The starting design is a helical minibinder of 73 residues that lies against a largely loop-built surface of D,D-heptose 1,7-bisphosphate phosphatase from Bacteriovoracaceae.

Target sequence: MHKALFLDRDGIVNIDKGYVYKWEDIIWIEEIFQMIKLANERGYKVIVLTNQSGIDRGMYTHEDVHTLHQKMHAFLAGKNLKVDDWFYCAEMDSELRKPRPGMLILARDKHDIDLTQSFMIGDKPSDVFETDGKFVGPSTLLVEGNYDLKDAHTKERVKVFKDHAKILEELKKVL

Starting binder sequence: QLSEEEELERFEEIVRRIKKKYGLEKEAEIIIEFARKNDARIVDDLYDYLFSRFGGNSEKAMKELAKILKKLQ

Folding the sequences together gives this model.
């Protein structure tokens, strides 16, 4: 089994401007490069899990998201940083839409992941997966920002941090 | 690349799909009427928050959404 570093996209990999789908609109969150580098060095799979209901809303297409993720992947590869897979959910009501665990389960099964030794990095309450007690999900590290995280603080295996630099400090300790 | 009018139509289709799935006739009416008169993006943002707050339960999210939007009218 492998360990994984799961990443939300908007607010973790790139700055969240709402419905980001164009390559030219990507502004990288600098700390993500060091987080990916550390995961790569420590043998963690790096996997992006992102809600993209802008597709359902008709704001952009599956092809737009696929192209964006290909360009982001190539950019990271040019920095010798590896992202092993990219998952997204297009629908506003789906088993794939976080906090429902559909994307997490797909990634787990595809990459043979031990979730109990894995981490999820996010900035939204939806980045804490609902498992219904059927399995143990990854430990979740949340960054404060535009989303109310009050209820997330009370959940088992969830920690909240002031900023991305504090998450990076934690990852240096636990990966 | 949809126009603003086309985006609203897609939003309404999504709401009707969820309505049909869960029997949310009154809620859907409130939500659609609000989106037609106001910025639909506010409705989207609030739905996303509520969906997350209710652990991915679309039915609870839509019921609470309608309740909040009714108060804002």
């Amino acid at each position: 089994m492998h360990k994984a570093l799961f990443l939300d996209r908007d607010g973790i990999v790139n700055i969240d401007k709402g419905y980001v789908y164009k390559w030219e609109d990507i502004i990288w969150i600098e700390e993500i490069f060091q987080m990916i580098k550390l995961a790569n060095e420590r043998g963690y799979k790096v996997i992006v899990l992102t809600n993209q209901s802008g597709i359902d809303r008709g704001m952009y297409t599956h092809e737009d998201v696929h192209t964006l993720h290909q360009k982001m992947h190539a950019f990271l590869a040019g920095k010798n940083l590896k992202v092993d897979d990219w998952f997204y959910c297009a629908e506003m009501d789906s088993e794939l839409r976080k906090p429902r665990p559909g994307m997490l389960i797909l990634a787990r099964d595809k990459h043979d992941i031990d979730l109990t030794q894995s981490f999820m990095i996010g900035d939204k309450p939806s980045d804490v997966f609902e498992t219904d007690g059927k399995f143990v999900g990854p430990s979740t590290l949340l960054v404060e920002g535009n989303y109310d995280l009050k209820d997330a603080h009370t959940k088992e295996r969830v920690k909240v941090f002031k900023d991305h630099a504090k998450i990076l400090e934690e990852l240096k300790k636990v990966l | 690349q949809l126009s603003e009018e086309e985006e609203l139509e897609r939003f309404e289709e999504i709401v009707r799909r969820i309505k049909k799935k869960y029997g949310l006739e009154k809620e859907a009416e409130i939500i659609i009427e609000f989106a037609r008169k106001n910025d639909a993006r506010i409705v989207d943002d609030l739905y996303d928050y509520l969906f997350s707050r209710f652990g991915g339960n679309s039915e609870k999210a839509m019921k609470e959404l309608a309740k909040i939007l009714k108060k804002l009218q």

All structures here are predicted, and every statement about binding is computed from them rather than measured. The binder's first helix runs past target residues D56, R57 and G58 toward M92 and D93. Its third helix also meets the target's R57 and M92, then continues to R97, P99, R100 and S126, while its fourth helix reaches target D93.

The first design makes the swap F51->Y in the third helix, and predicted affinity is essentially unchanged. The tyrosine still rests against target R97 and P99, and it adds a hydrogen bond to the R97 backbone while losing contact with R100. Gain and loss may cancel, and the swap is not kept.

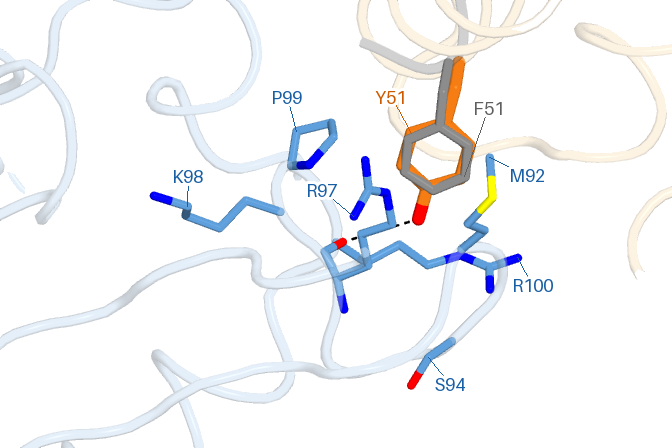
F51->Y near target R97, P99 and R100, with the old side chain in gray, the new one in orange and target residues in blue. In every panel, a dashed line is a polar contact in that particular model; some don't hold up in repeat predictions, and the text doesn't count them.

With F11->W in the first helix, the design comes out behind in the prediction. The phenylalanine lies against target R57, whereas the larger tryptophan meets M92 instead, apparently a poor exchange. The binder retains F11.

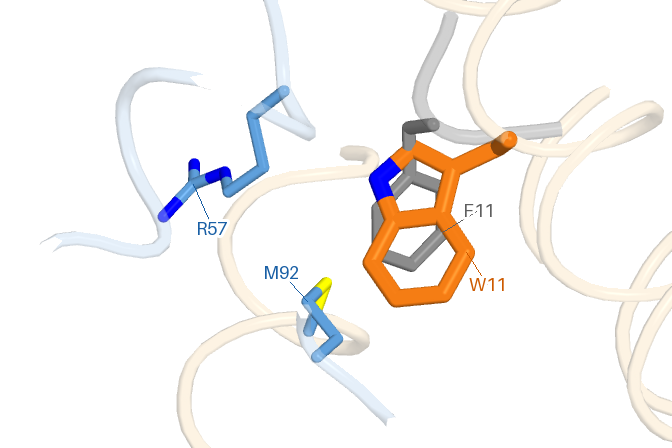
F11->W beside target R57 and M92.

The swap D44->V, in the third helix, is predicted to boost binding. Valine gives up the aspartate's salt bridge with target R57 but stays in contact with that residue. A nonpolar group may suit this spot because arginine offers a hydrocarbon stem as well as a charged tip. This design becomes the parent sequence, on which further swaps are made.

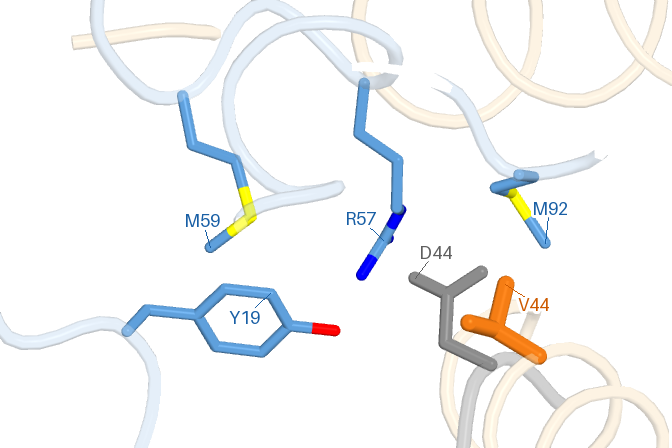
D44->V among target Y19, R57, M59 and M92.

When I14->M is introduced in the first helix, predicted affinity falls sharply. The isoleucine nestles among target D56, R57 and M92, but the methionine variant cannot be placed reliably on the target. A compact, branched side chain may fit here better than a long, flexible one, and I14 stays.

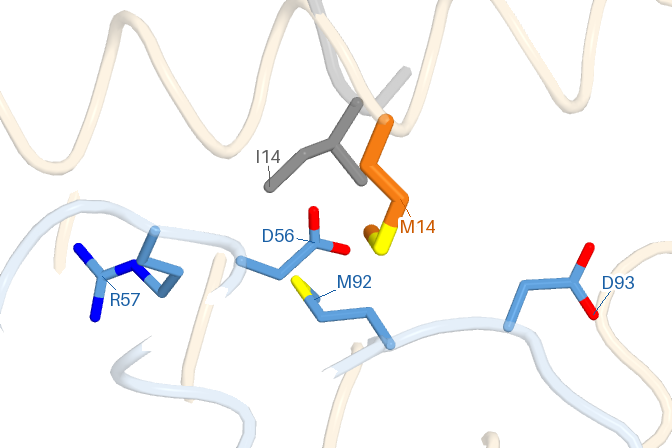
I14->M, overlaid on the parent's pose, with target D56, R57, M92 and D93.

Reversing a charge in the third helix, R41->D, gives a design that is expected to be a stronger binder. The original arginine only grazes target R57, while the aspartate forms a salt bridge with it. That attraction plausibly outweighs a new approach between two positive residues, binder K21 and target R100. D41 joins V44 in the parent sequence.

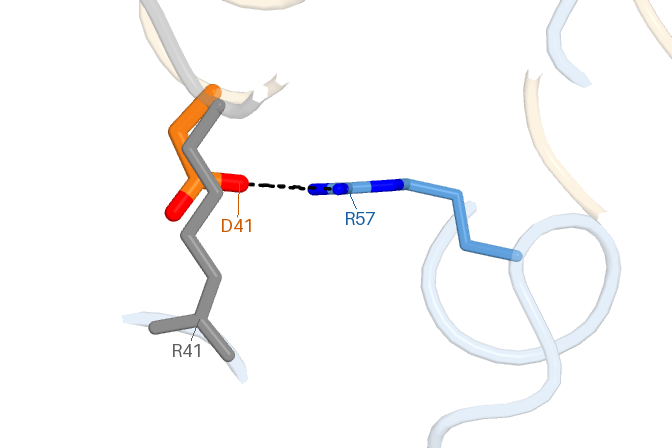
R41->D next to target R57.

The next design combines R10->H, I14->F, D41->N and Y47->H, and it comes out far behind in the prediction. In the first helix, H10 loses the hydrogen bond to the target's D56 backbone, although it adds contact with G58, and F14 touches target M92 but no longer D56 or R57. In the third, N41 reduces the salt bridge with target R57 to a hydrogen bond, and H47 stays against target M92 without bonding to its backbone. No single swap can be blamed, and none is kept.

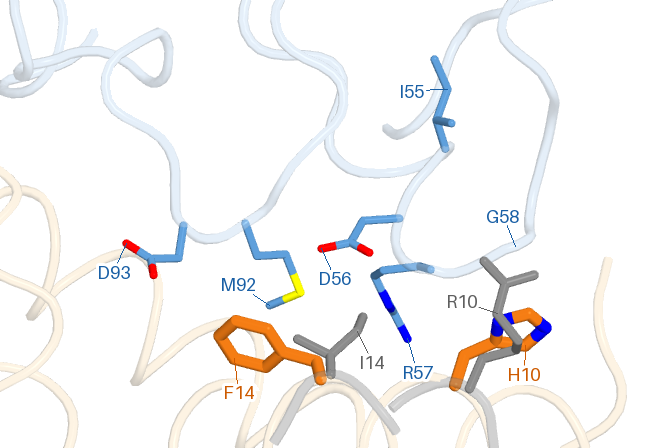
R10->H and I14->F near target D56, R57, G58 and M92.

With R10->Y, F51->Y, S52->A and S58->A together, predicted affinity rises. Y10 lies against target R57 and G58, giving up the bond to the D56 backbone. Y51 leaves target R100 but keeps R97 and P99, and bonds to the S94 backbone. Both alanines shed a hydrogen bond, A52 now resting on target P125 and S126 and A58, in the fourth helix, remaining against target D93. Elsewhere, binder Y22 gains a hydrogen bond to target D93, and the backbone of binder G56 loses one to target R100. Close fit may be worth more here than the lost bonds, though the contributions cannot be separated. All four swaps enter the parent sequence.

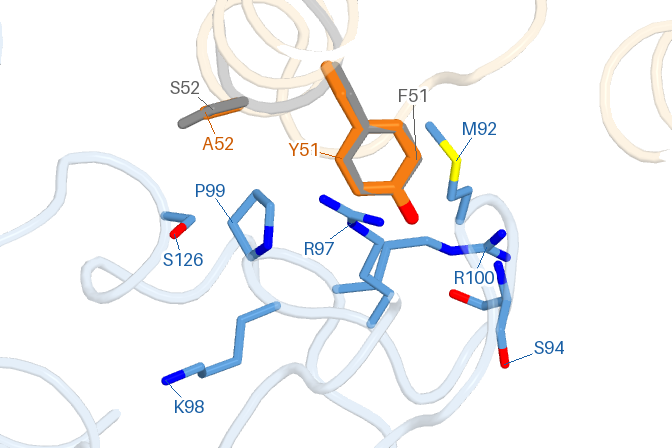
F51->Y and S52->A with target S94, R97, P99, R100 and S126.

Enlarging an aromatic residue of the third helix, Y47->W, leaves the design level in the prediction. Like tyrosine, tryptophan covers target M92 and hydrogen-bonds to its backbone, so either ring seems able to do the job. Binder Y51 picks up contact and a hydrogen bond with target D93 to no evident benefit, and Y47 remains.

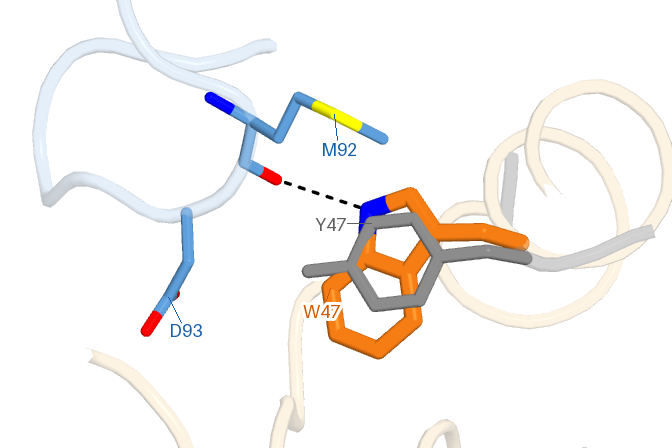
Y47->W beside target M92 and D93.

The swap L2->Y, in the binder's N-terminal loop, is predicted to diminish binding. Leucine touches target G58, and tyrosine reaches both G58 and M59. These contacts do not explain the decline, and the swap is dropped.

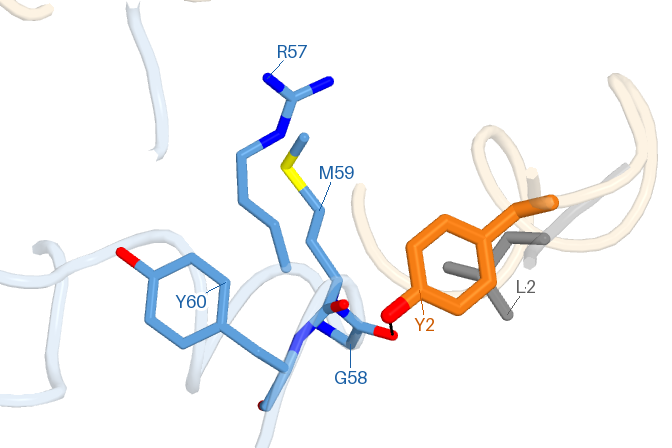
L2->Y near target R57, G58, M59 and Y60.

After V44->Y in the third helix, predicted affinity holds about steady. Both side chains lie against target R57 and M92, which suggests that the site has room for a ring but gains nothing from it. The parent sequence keeps its valine.

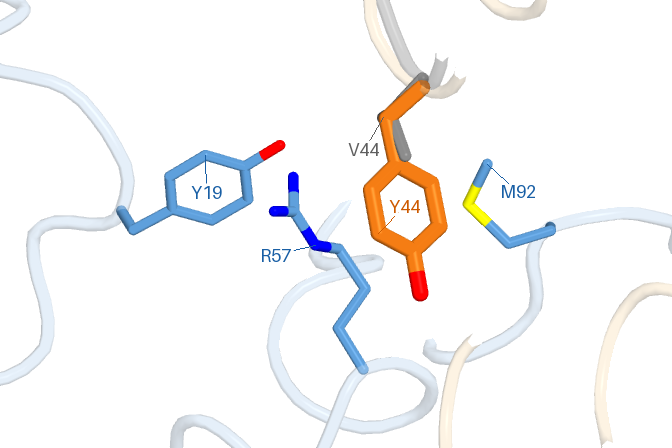
V44->Y with target Y19, R57 and M92.

A design carrying E4->P, D41->N, Y47->W and Y49->E is expected to bind about as well as the parent sequence. Binder positions 4 and 49 make no lasting contact with the target before or after. N41 again replaces the salt bridge to target R57 with a hydrogen bond, and W47 preserves the interactions with target M92. Target D93 loses its salt bridge with binder K21 and its hydrogen bond with Y22, but gains a bond with Y51, perhaps in compensation. These swaps are not carried forward.

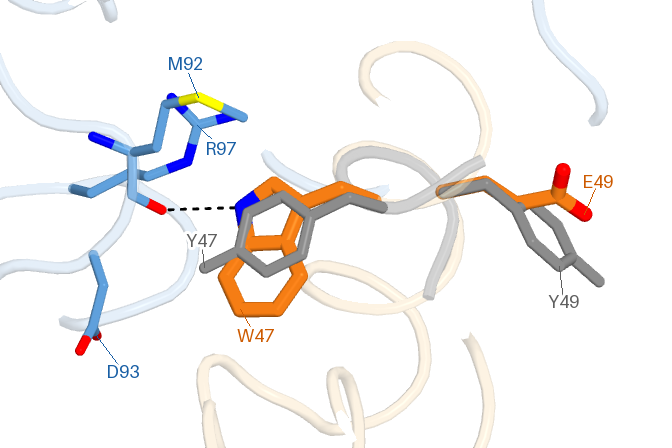
Y47->W and Y49->E with target M92, D93 and R97.

Combining L2->S, V44->Q, Y51->W and G55->F is predicted to diminish binding greatly. In the parent sequence, L2 meets target G58, V44 meets target R57 and M92, and Y51 engages target S94, R97 and P99, while the loop residue G55 only skims the surface. The variant has no dependable modelled position, so the cause cannot be traced, and the set is discarded.

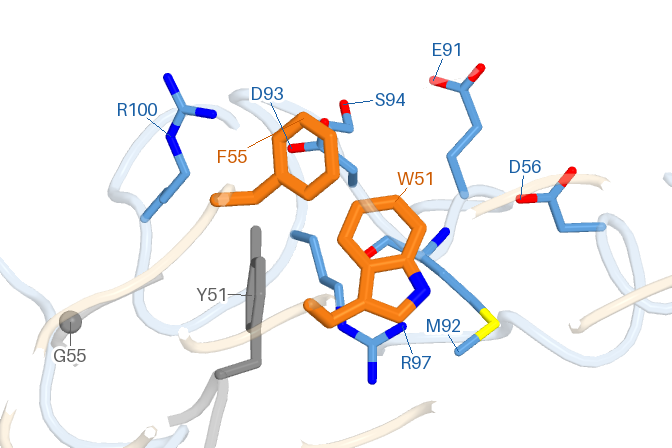
Y51->W and G55->F, overlaid on the parent's pose, near target M92, D93, S94, R97 and R100.

The single swap K21->H, in the first helix, yields what is expected to be a much weaker binder. Lysine forms a salt bridge with target D93, whereas the shorter, mostly neutral histidine finds no stable partner. The whole binder shifts: its L2 and E7 engage target R57, its Y10 trades target G58 for D56, and its I14 leaves target D56 and R57. Lysine may therefore help to position the helix, although the earlier design that kept K21 without the bridge suffered no such decline. K21 is retained.

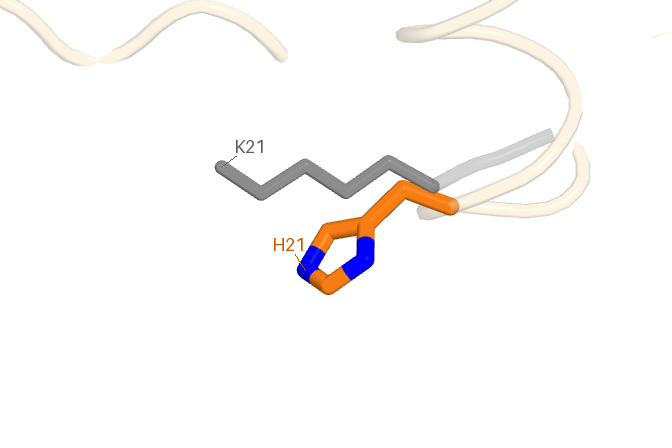
K21->H, with the parent binder overlaid on the new pose.

When L2->V, K21->L, D41->W and G56->A are made together, predicted affinity falls steeply. Two swaps alter binder loops, and the other two remove the charges that pair with target D93 and R57. Losing both salt bridges is a plausible cause, but no trustworthy arrangement of the complex emerges to support it. The parent sequence is unchanged.

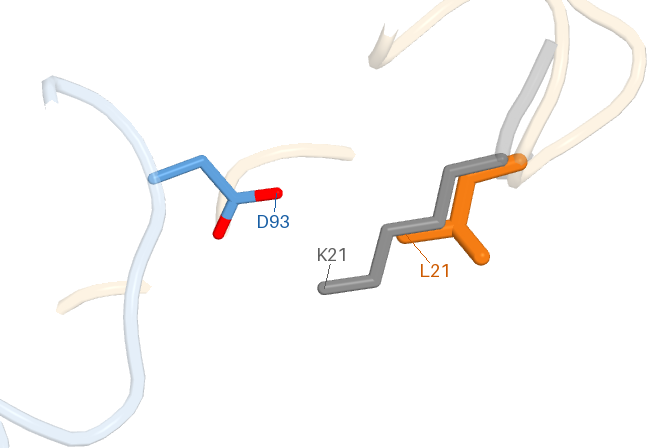
K21->L, overlaid on the parent's pose, beside target D93.

With I18->R in the first helix, the design comes out well behind in the prediction, by a large margin. Isoleucine sits against target D93, and although arginine could in principle pair with that aspartate, the variant's placement is left uncertain. The position may lack room for a long, charged side chain, and the swap is not adopted.

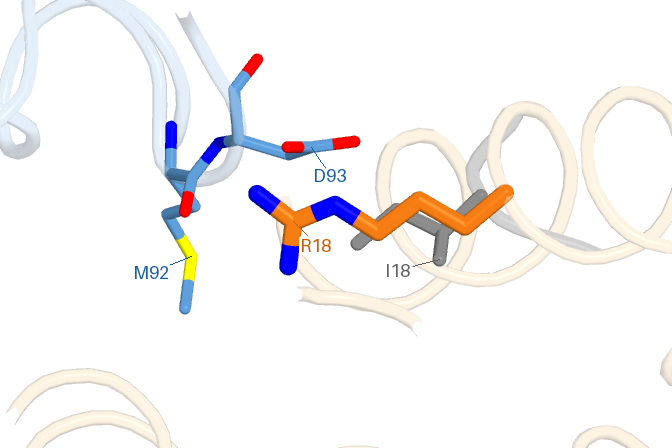
I18->R, overlaid on the parent's pose, near target M92 and D93.

The best design overall thus carries R10->Y, R41->D, D44->V, F51->Y, S52->A and S58->A. Its interface is modelled with confidence, and it is expected to be a far stronger binder than the starting design.

Final binder sequence: QLSEEEELEYFEEIVRRIKKKYGLEKEAEIIIEFARKNDADIVVDLYDYLYARFGGNAEKAMKELAKILKKLQ

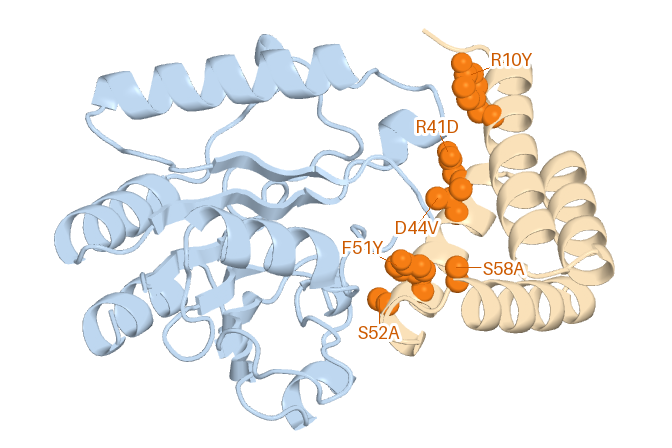
The final complex, with the target in pale blue, the binder in pale orange and side chains that differ from the start as orange spheres.

Against this target, the predictions favor a nonpolar cluster around its R57 and M92. The binder supplies isoleucine at 14, an uncharged valine or tyrosine at 44, and at 47 a tyrosine or tryptophan that bonds to the target backbone. Complementary charges surround this cluster, with binder R17 and K21 facing target D56 and D93, and binder D41 and D48 facing target R57 and R97, although positions 17 and 48 are never varied. Tyrosines at binder positions 10 and 51 and alanines at 52 and 58 are favored as a group. The predictions argue against enlarging the binder's L2 to tyrosine or F11 to tryptophan, and most strongly against disturbing its first helix with methionine at 14, arginine at 18 or histidine at 21.